# Shaping a minibinder for TsaE

Our target is the tRNA threonylcarbamoyladenosine biosynthesis protein TsaE from Flavobacteriales.

Target sequence: MKIKFQLNQLSKVATNVLKNIEKNIVLISGEMGAGKTTLIKEVLKGLNVVDNISSPTFSIINEYKTSNDDIIYHIDLYRIKNINEIEGIGLFEYLESGNSCFIEWGDIIEEIIDSDFNKFIISKENDSRIIKKIK

Starting binder: MEDFEESAELAYAAIRVAREVLRGDSEEDLRRLKFALGKARVQLREMRAGEEDPDFDEEVTPEERAEYREIMEELSEVIEELEARLARER

The two are predicted to dock like this:
Amino acid sequence: MKIKFQLNQLSKVATNVLKNIEKNIVLISGEMGAGKTTLIKEVLKGLNVVDNISSPTFSIINEYKTSNDDIIYHIDLYRIKNINEIEGIGLFEYLESGNSCFIEWGDIIEEIIDSDFNKFIISKENDSRIIKKIK
Amino acid sequence: MEDFEESAELAYAAIRVAREVLRGDSEEDLRRLKFALGKARVQLREMRAGEEDPDFDEEVTPEERAEYREIMEELSEVIEELEARLARER
């Protein structure tokens, strides 16, 4: 999957991302301001999340329920400074839960995740964006 | 990046963590080395993108610009050391 898009098309991009997810762990990588958080929020809407959707930038992990009572985690690792913080928040328990995990800045832990995952990268190109599925 | 102080804080933390891990005998703690490398790479990538922003020269002082460059050099150094250390552990 490779899509060139503008930020106002993220809901359509989210639909395509959902069709290309094969694993419960999903890494969304890209520069600050690339659209990662907004994309994930649109994906959560597409999964029928019934909770209010907010950014996990400071909370690190937000938990949501869907209309079918499935549990989904939205995780942002940008502010994590050391591995002890990863262990302290119990991140590996969330990753091993079997529930869907959408992770911003997952590059930080990519080499220490034991489970299979999907990875999407958003890059900036002039006034547009490109999203690619890497795994 | 829009906030020089936040960028610098996160980058200094990545550098400090990398140097702590590099000082130890971390053969038994490859996870710490890999985390430090991943964090340093992310911070260097973000700082390079910020420097390429057309508004960068308007948003930072000459002193902050000099510090920005020094931080990126330190990040590059610890990345090289971490990569070399991880290559030896294989």

Every structure and outcome here is computed, and none is measured.

## Helix 2 and the target's isoleucines

We begin with R31Y+F35Q+K39N+V42T, and the predicted verdict is strongly destabilizing for binding. In the starting binder, Phe35 nestles among target Ile80, Ile83, Ile86, Ile108 and Ile109, while Lys39 hydrogen-bonds to the backbone of target Tyr78 and Ile80. Arg31 leans on target Ile112, and Val42 on target Trp105 and Ile108. The variant cannot be placed reliably, so we can only suspect that polar glutamine suits this greasy patch poorly.

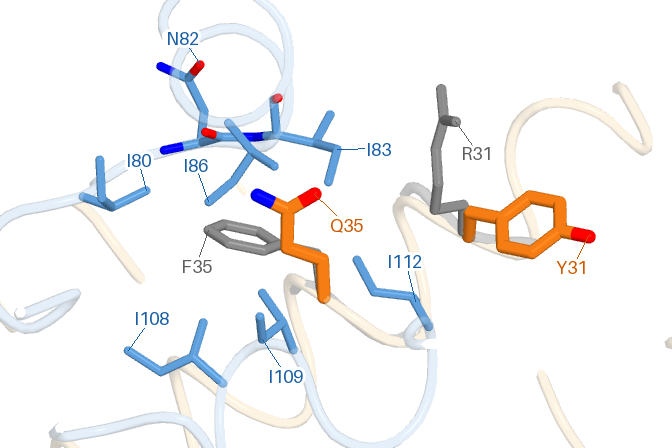
F35Q+R31Y overlaid on the earlier pose near target Ile83 and Ile112, with old side chains gray, new ones orange and target residues blue. Dashes in these pictures mark polar contacts in a single prediction; some don't hold up in repeat predictions, and the text doesn't count them.

Next, I15V+V17N+R32F+V42T is predicted to associate more readily than the starting design, and becomes our incumbent. Binder position 15 makes no lasting contact, and 17 still only grazes the target. Phe32 inherits arginine's contact with target Ile83, and Thr42, shaped much like valine, stays against target Trp105 and Ile108. Such similar contacts leave the gain unexplained.

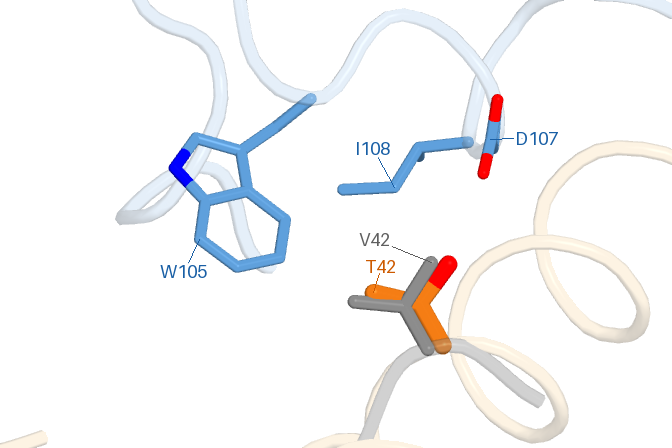
V42T beside target Trp105, Asp107 and Ile108.

## Around the target's Tyr78 loop

The L10Q+E59R form is expected to grip the target about as tightly, so the incumbent stays. Binder Leu10 touches target Tyr78 and Lys81, whereas glutamine keeps only the tyrosine, suggesting that leucine is dispensable here. Position 59, on helix 3, has no stable partner either way.

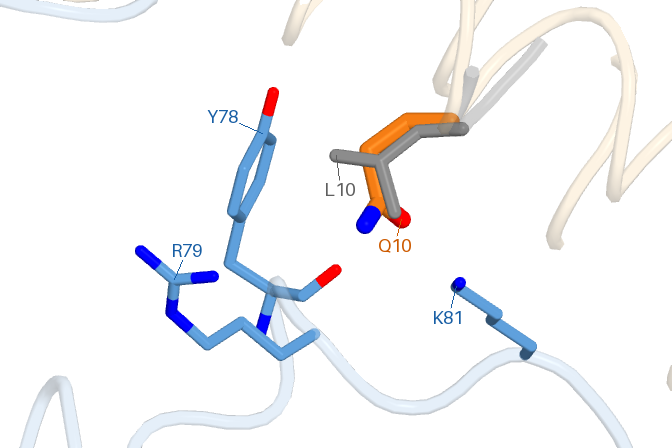
L10Q beside target Tyr78, Arg79 and Lys81.

A13Q+R31D+F32L+F35M probably impairs binding severely, the prediction says. In the incumbent, Ala13 sits against target Lys81, and Arg31 pairs with target Glu87. Aspartate reverses that arginine's charge, while the binder loses its rings at 32 and 35, both beside target Ile83. Either could hurt, but no dependable complex emerges to tell us.

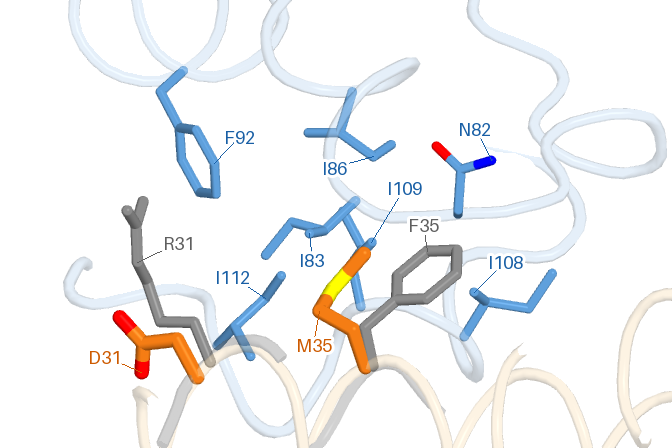
F35M+R31D overlaid on the earlier pose near target Ile83, Phe92 and Ile112.

For M1L+L10E+K34R+K39I, the computed verdict is heavily destabilizing, with the binder's placement uncertain. Binder position 34, previously against target Glu111 and Ile112, keeps its charge. Isoleucine at 39, however, has no amino group to offer the target loop's backbone, a plausible cost.

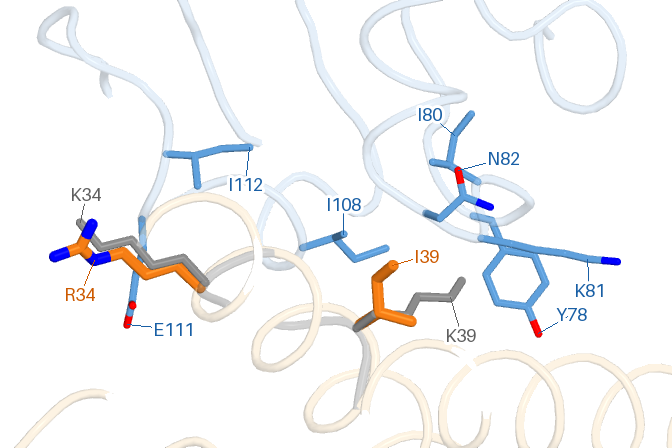
K39I+K34R overlaid on the earlier pose near target Tyr78, Ile80 and Glu111.

With E6F+A13V+F35N+A49R, the binder is predicted to associate far less readily. We have no trustworthy structure, but phenylalanine cannot reproduce the salt bridge from binder Glu6 to target Arg79, and a small, polar Asn35 offers the target's isoleucines little to pack against.

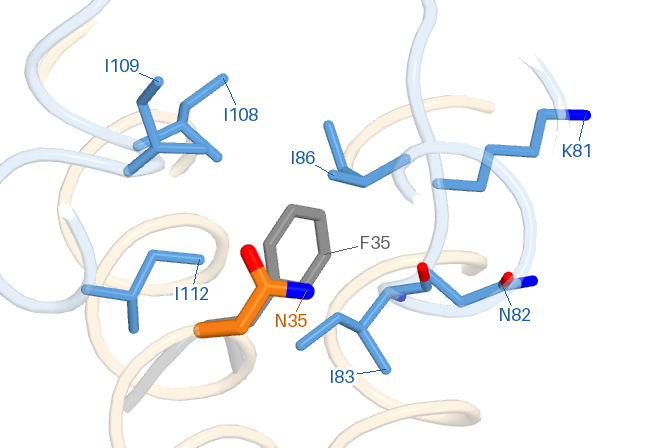
F35N overlaid on the earlier pose among target Ile83, Ile86 and Ile108.

The L10A+N17S+K39F form is expected to grip far less tightly, and its position is unresolved. Alanine shortens the binder's reach toward target Tyr78, and serine replaces a marginal contact. Phenylalanine at 39 cannot donate lysine's hydrogen bonds, which may be the larger loss.

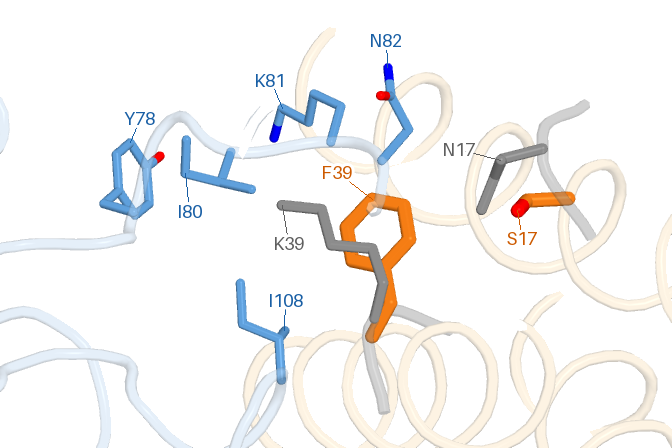
K39F+N17S near target Tyr78, Ile80 and Asn82.

L10F+F35P+K39I+E46P probably does great harm to binding, and the model finds no convincing arrangement. Binder Glu46 normally rests on target Glu31 and Trp105 and hydrogen-bonds to the backbone of Met32. Besides removing that side chain along with Phe35 and Lys39, this step puts prolines into helix 2, where they may distort it.

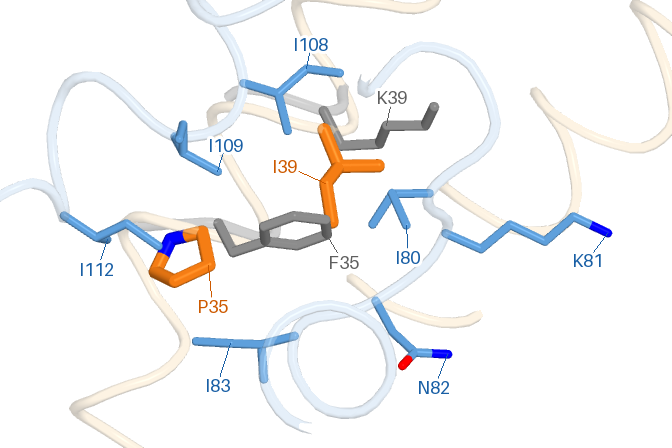
F35P+K39I overlaid on the earlier pose near target Ile80, Ile83 and Ile108.

Now take M1K+L10Q+F32T. The predicted verdict is strongly stabilizing, and this becomes the incumbent. Binder Lys1 has no regular partner, Gln10 keeps target Tyr78 while releasing Lys81, and Thr32 still meets target Ile83. Elsewhere, binder Glu6 gains contact with target Tyr78, and Arg31 with target Phe92. Since L10Q appeared in a neutral step, perhaps the smaller residue at 32 helps the helices settle, though nothing here isolates it.

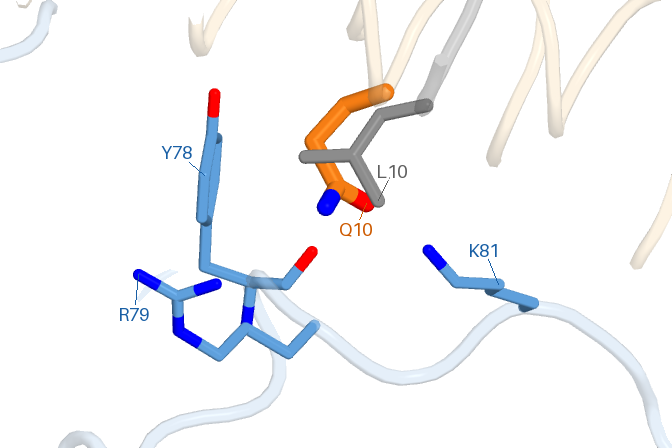
L10Q with target Tyr78, Arg79 and Lys81.

## From target Met32 across to Ile83

The Q10V+E46D+A49I variant is predicted to associate much less readily than the new incumbent. Binder Val10 still touches target Tyr78. The shorter Asp46 holds on to target Trp105 and the Met32 backbone but loses Glu31, which the bulkier binder Ile49 now contacts. Reach at 46 may matter, although these modest shifts hardly explain so large a drop.

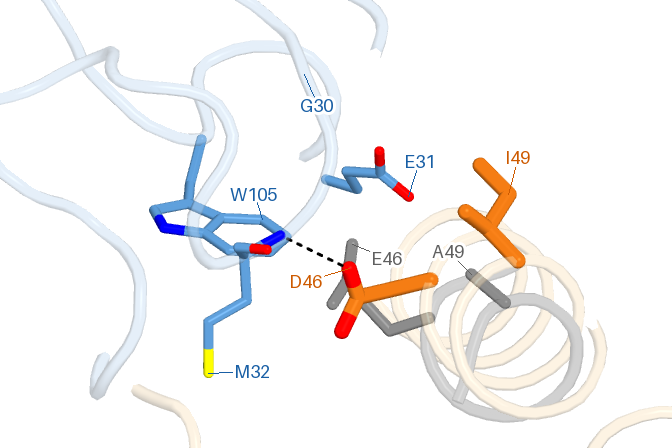
E46D+A49I beside target Glu31, Met32 and Trp105.

The F35Y+K39W form is expected to hold the target far more loosely. With no reliable geometry, we reason from chemistry: tyrosine would bring a hydroxyl among the target's isoleucines, and tryptophan puts a bulky ring where slender lysine reached the target backbone.

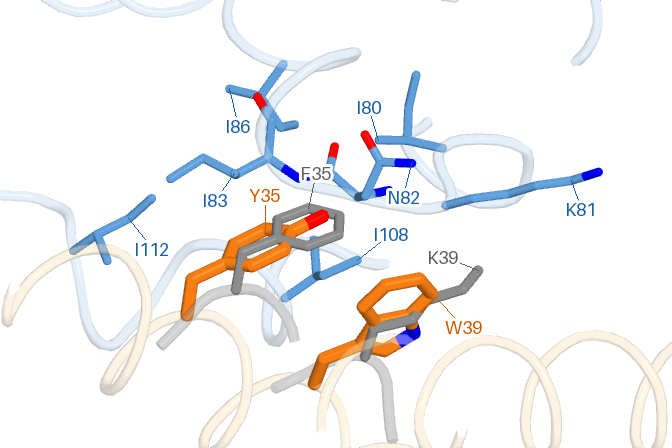
F35Y+K39W near target Ile80, Ile86 and Ile108.

N17V+T32R+K39F probably weakens binding greatly, and here we have a modelled complex to inspect. Binder Phe39 touches target Lys81 and Ile108, but the backbone hydrogen bonds are gone. Val17 gives up target Asn82, Glu6 loses target Tyr78 and Arg79, and Ala13 loses target Lys81. Arg32 adds a hydrogen bond to target Asn84, apparently too little to offset the loosening of helix 1.

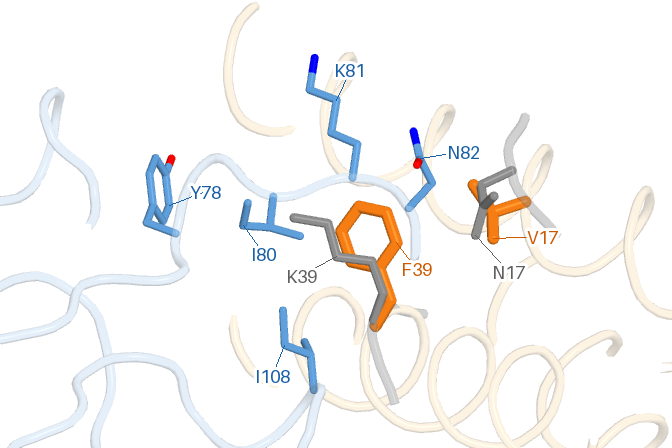
K39F+N17V beside target Lys81, Asn82 and Ile108.

For T32F+F35L+T42V+D53E, the computed verdict is sharply destabilizing, with no clear docking position. Binder Phe32 and Val42 have both appeared in designs that docked, and Asp53 has no persistent contact. Suspicion therefore falls on Leu35, which is hydrophobic but may fill the isoleucine patch less well than a ring.

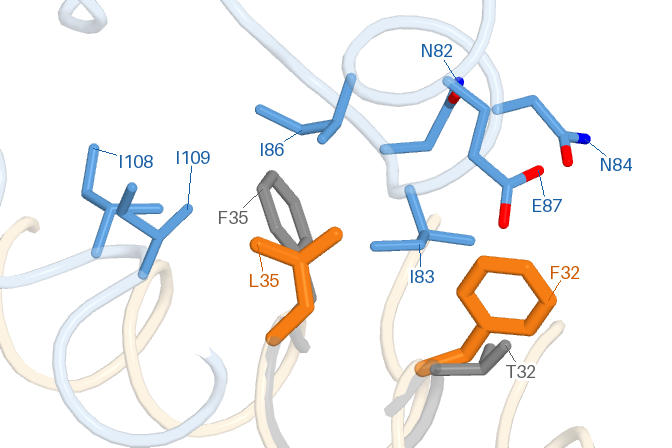
F35L+T32F overlaid on the earlier pose near target Ile83, Ile86 and Ile109.

E6N+E46V is predicted to make the binder associate far less readily, and leaves its placement in doubt. Asparagine lacks the charge that paired with target Arg79, and valine's side chain cannot hydrogen-bond to target Met32. We cannot say which glutamate is missed more.

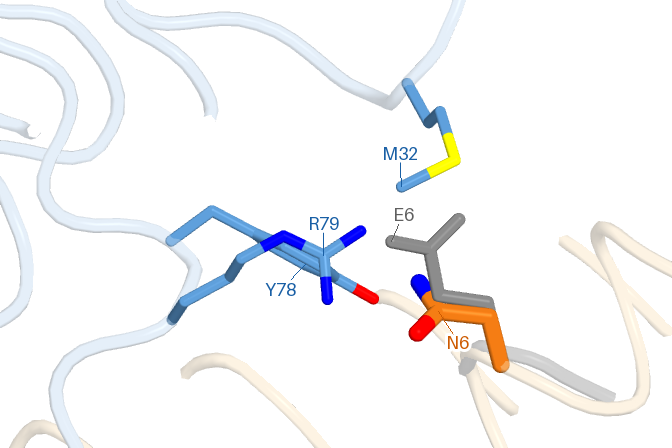
E6N overlaid on the earlier pose near target Met32, Tyr78 and Arg79.

The Q10V+K34F+F35M form is expected to grip much less tightly, again without a credible complex. The binder trades the lysine beside acidic target Glu111 for an uncharged ring, and the flat face of Phe35 for a flexible chain. Both could cost packing, and Val10 may contribute too.

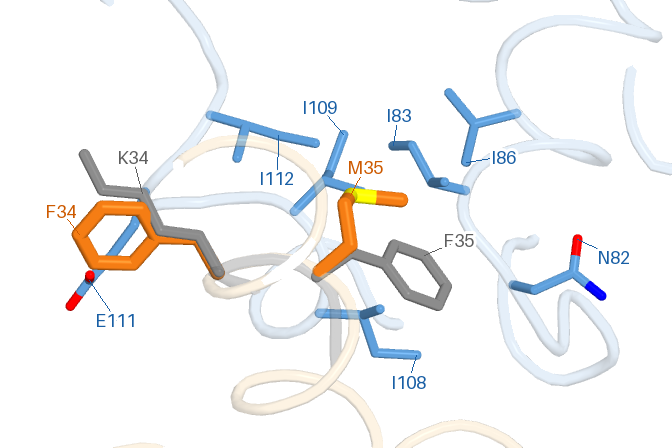
F35M+K34F overlaid on the earlier pose near target Ile83, Glu111 and Ile112.

## The rim at target Tyr78 and Met32

D3E+Q43M probably improves binding, according to the prediction, and we carry both mutations forward. Binder Glu3 touches target Met32, as aspartate did. Where Gln43 only brushed target Tyr78, methionine lies against it, and sulfur-containing side chains often suit aromatic rings. Binder Glu46 also gains packing with target Met32, and Ala49 with target Glu31. Met43 is the tempting explanation, but the mutations arrive together.

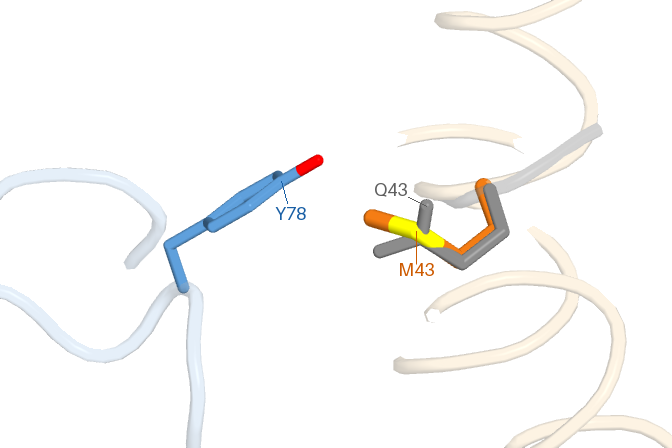
Q43M beside target Tyr78.

For S7V+T61S, the predicted verdict is roughly neutral, and the incumbent stands. Binder Ser7 skimmed target Tyr78, while valine reaches target Met32. However, the packing just gained by binder Glu46 and Ala49 disappears, so the changes may cancel. Loop position 61 engages nothing consistently.

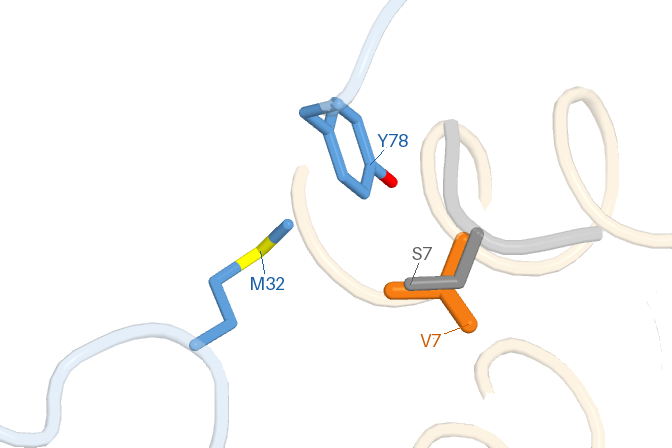
S7V near target Met32 and Tyr78.

## Beside target Asn82 and Ile83

The K1M+T32F+D53E variant is predicted to associate less readily. Binder residue 1 remains unengaged, and Phe32 touches target Ile83 as threonine did, but binder Arg31 loses its salt bridge to target Asp114. Glu53 pairs with target Lys124 while approaching the like charge of target Glu31. The result fits a preference for threonine at 32, though repulsion could also contribute.

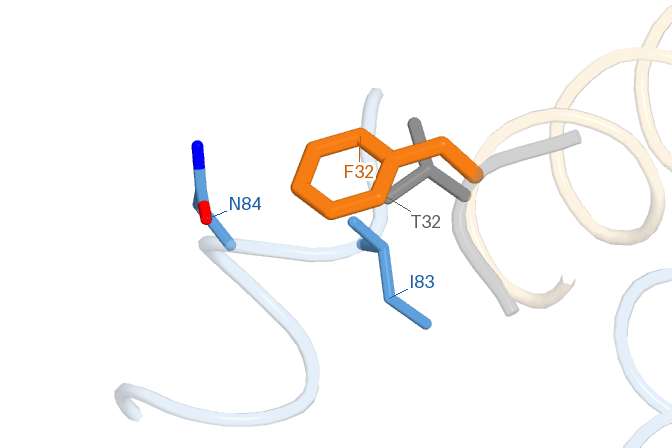
T32F beside target Ile83 and Asn84.

The N17L+F35T+K39V form is expected to grip far less tightly, and cannot be positioned with confidence. It replaces binder Asn17, which rested on target Asn82. Its short, branched residues at 35 and 39 likely neither fill the isoleucine patch nor reach the target backbone.

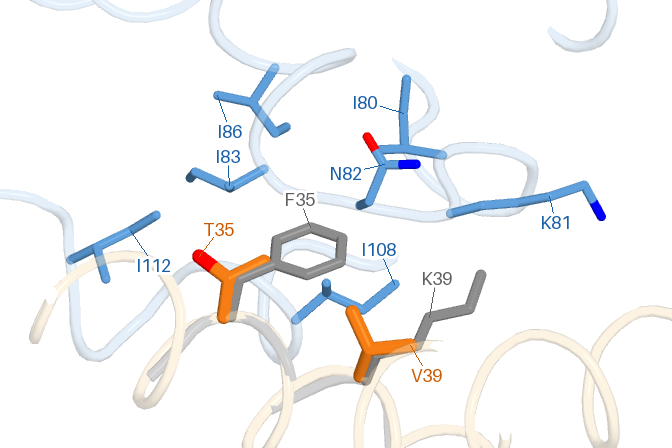
F35T+K39V overlaid on the earlier pose near target Ile80, Ile83 and Ile108.

## The whole interface

Our best design is therefore the incumbent from the D3E+Q43M step. It carries M1K+D3E+L10Q+I15V+V17N+R32T+V42T+Q43M, has a confidently modelled interface, and is predicted to bind far better than the start.

Final binder: KEEFEESAEQAYAAVRNAREVLRGDSEEDLRTLKFALGKARTMLREMRAGEEDPDFDEEVTPEERAEYREIMEELSEVIEELEARLARER

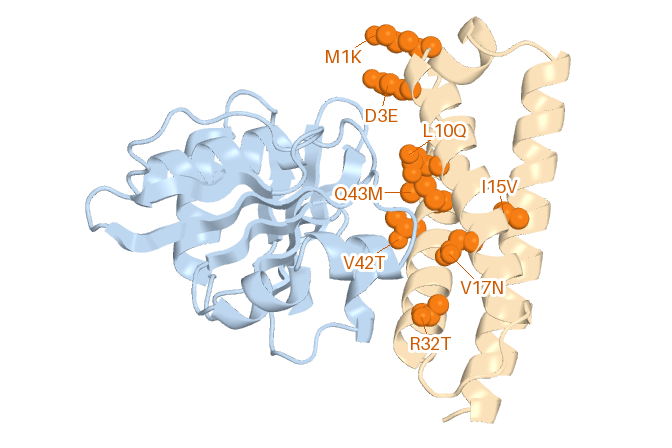
The final complex, with the target pale blue, the binder pale orange and side chains that differ from the start as orange spheres.

So what does TsaE want? The predictions favor an intact helix 2 that presents Phe35 to the target's isoleucines and Lys39 to the backbone of target Tyr78 and Ile80. Every step replacing either fares far worse, though always with other mutations present. Further along, the favored binder sets a compact Thr42 against target Trp105 and Ile108, pairs Arg45 with target Asp107, and extends Glu46 to the backbone of target Met32.

Around that core, the predictions favor an acidic Glu6 facing target Arg79, Gln10 and Met43 on target Tyr78, a small Thr32 beside target Ile83, and a long, positive Arg31 reaching target Phe92 and Asp114. They argue against combinations that put polar or smaller residues at binder position 35, swap Lys39 for a hydrophobic side chain, shorten Glu46, or bring proline into helix 2.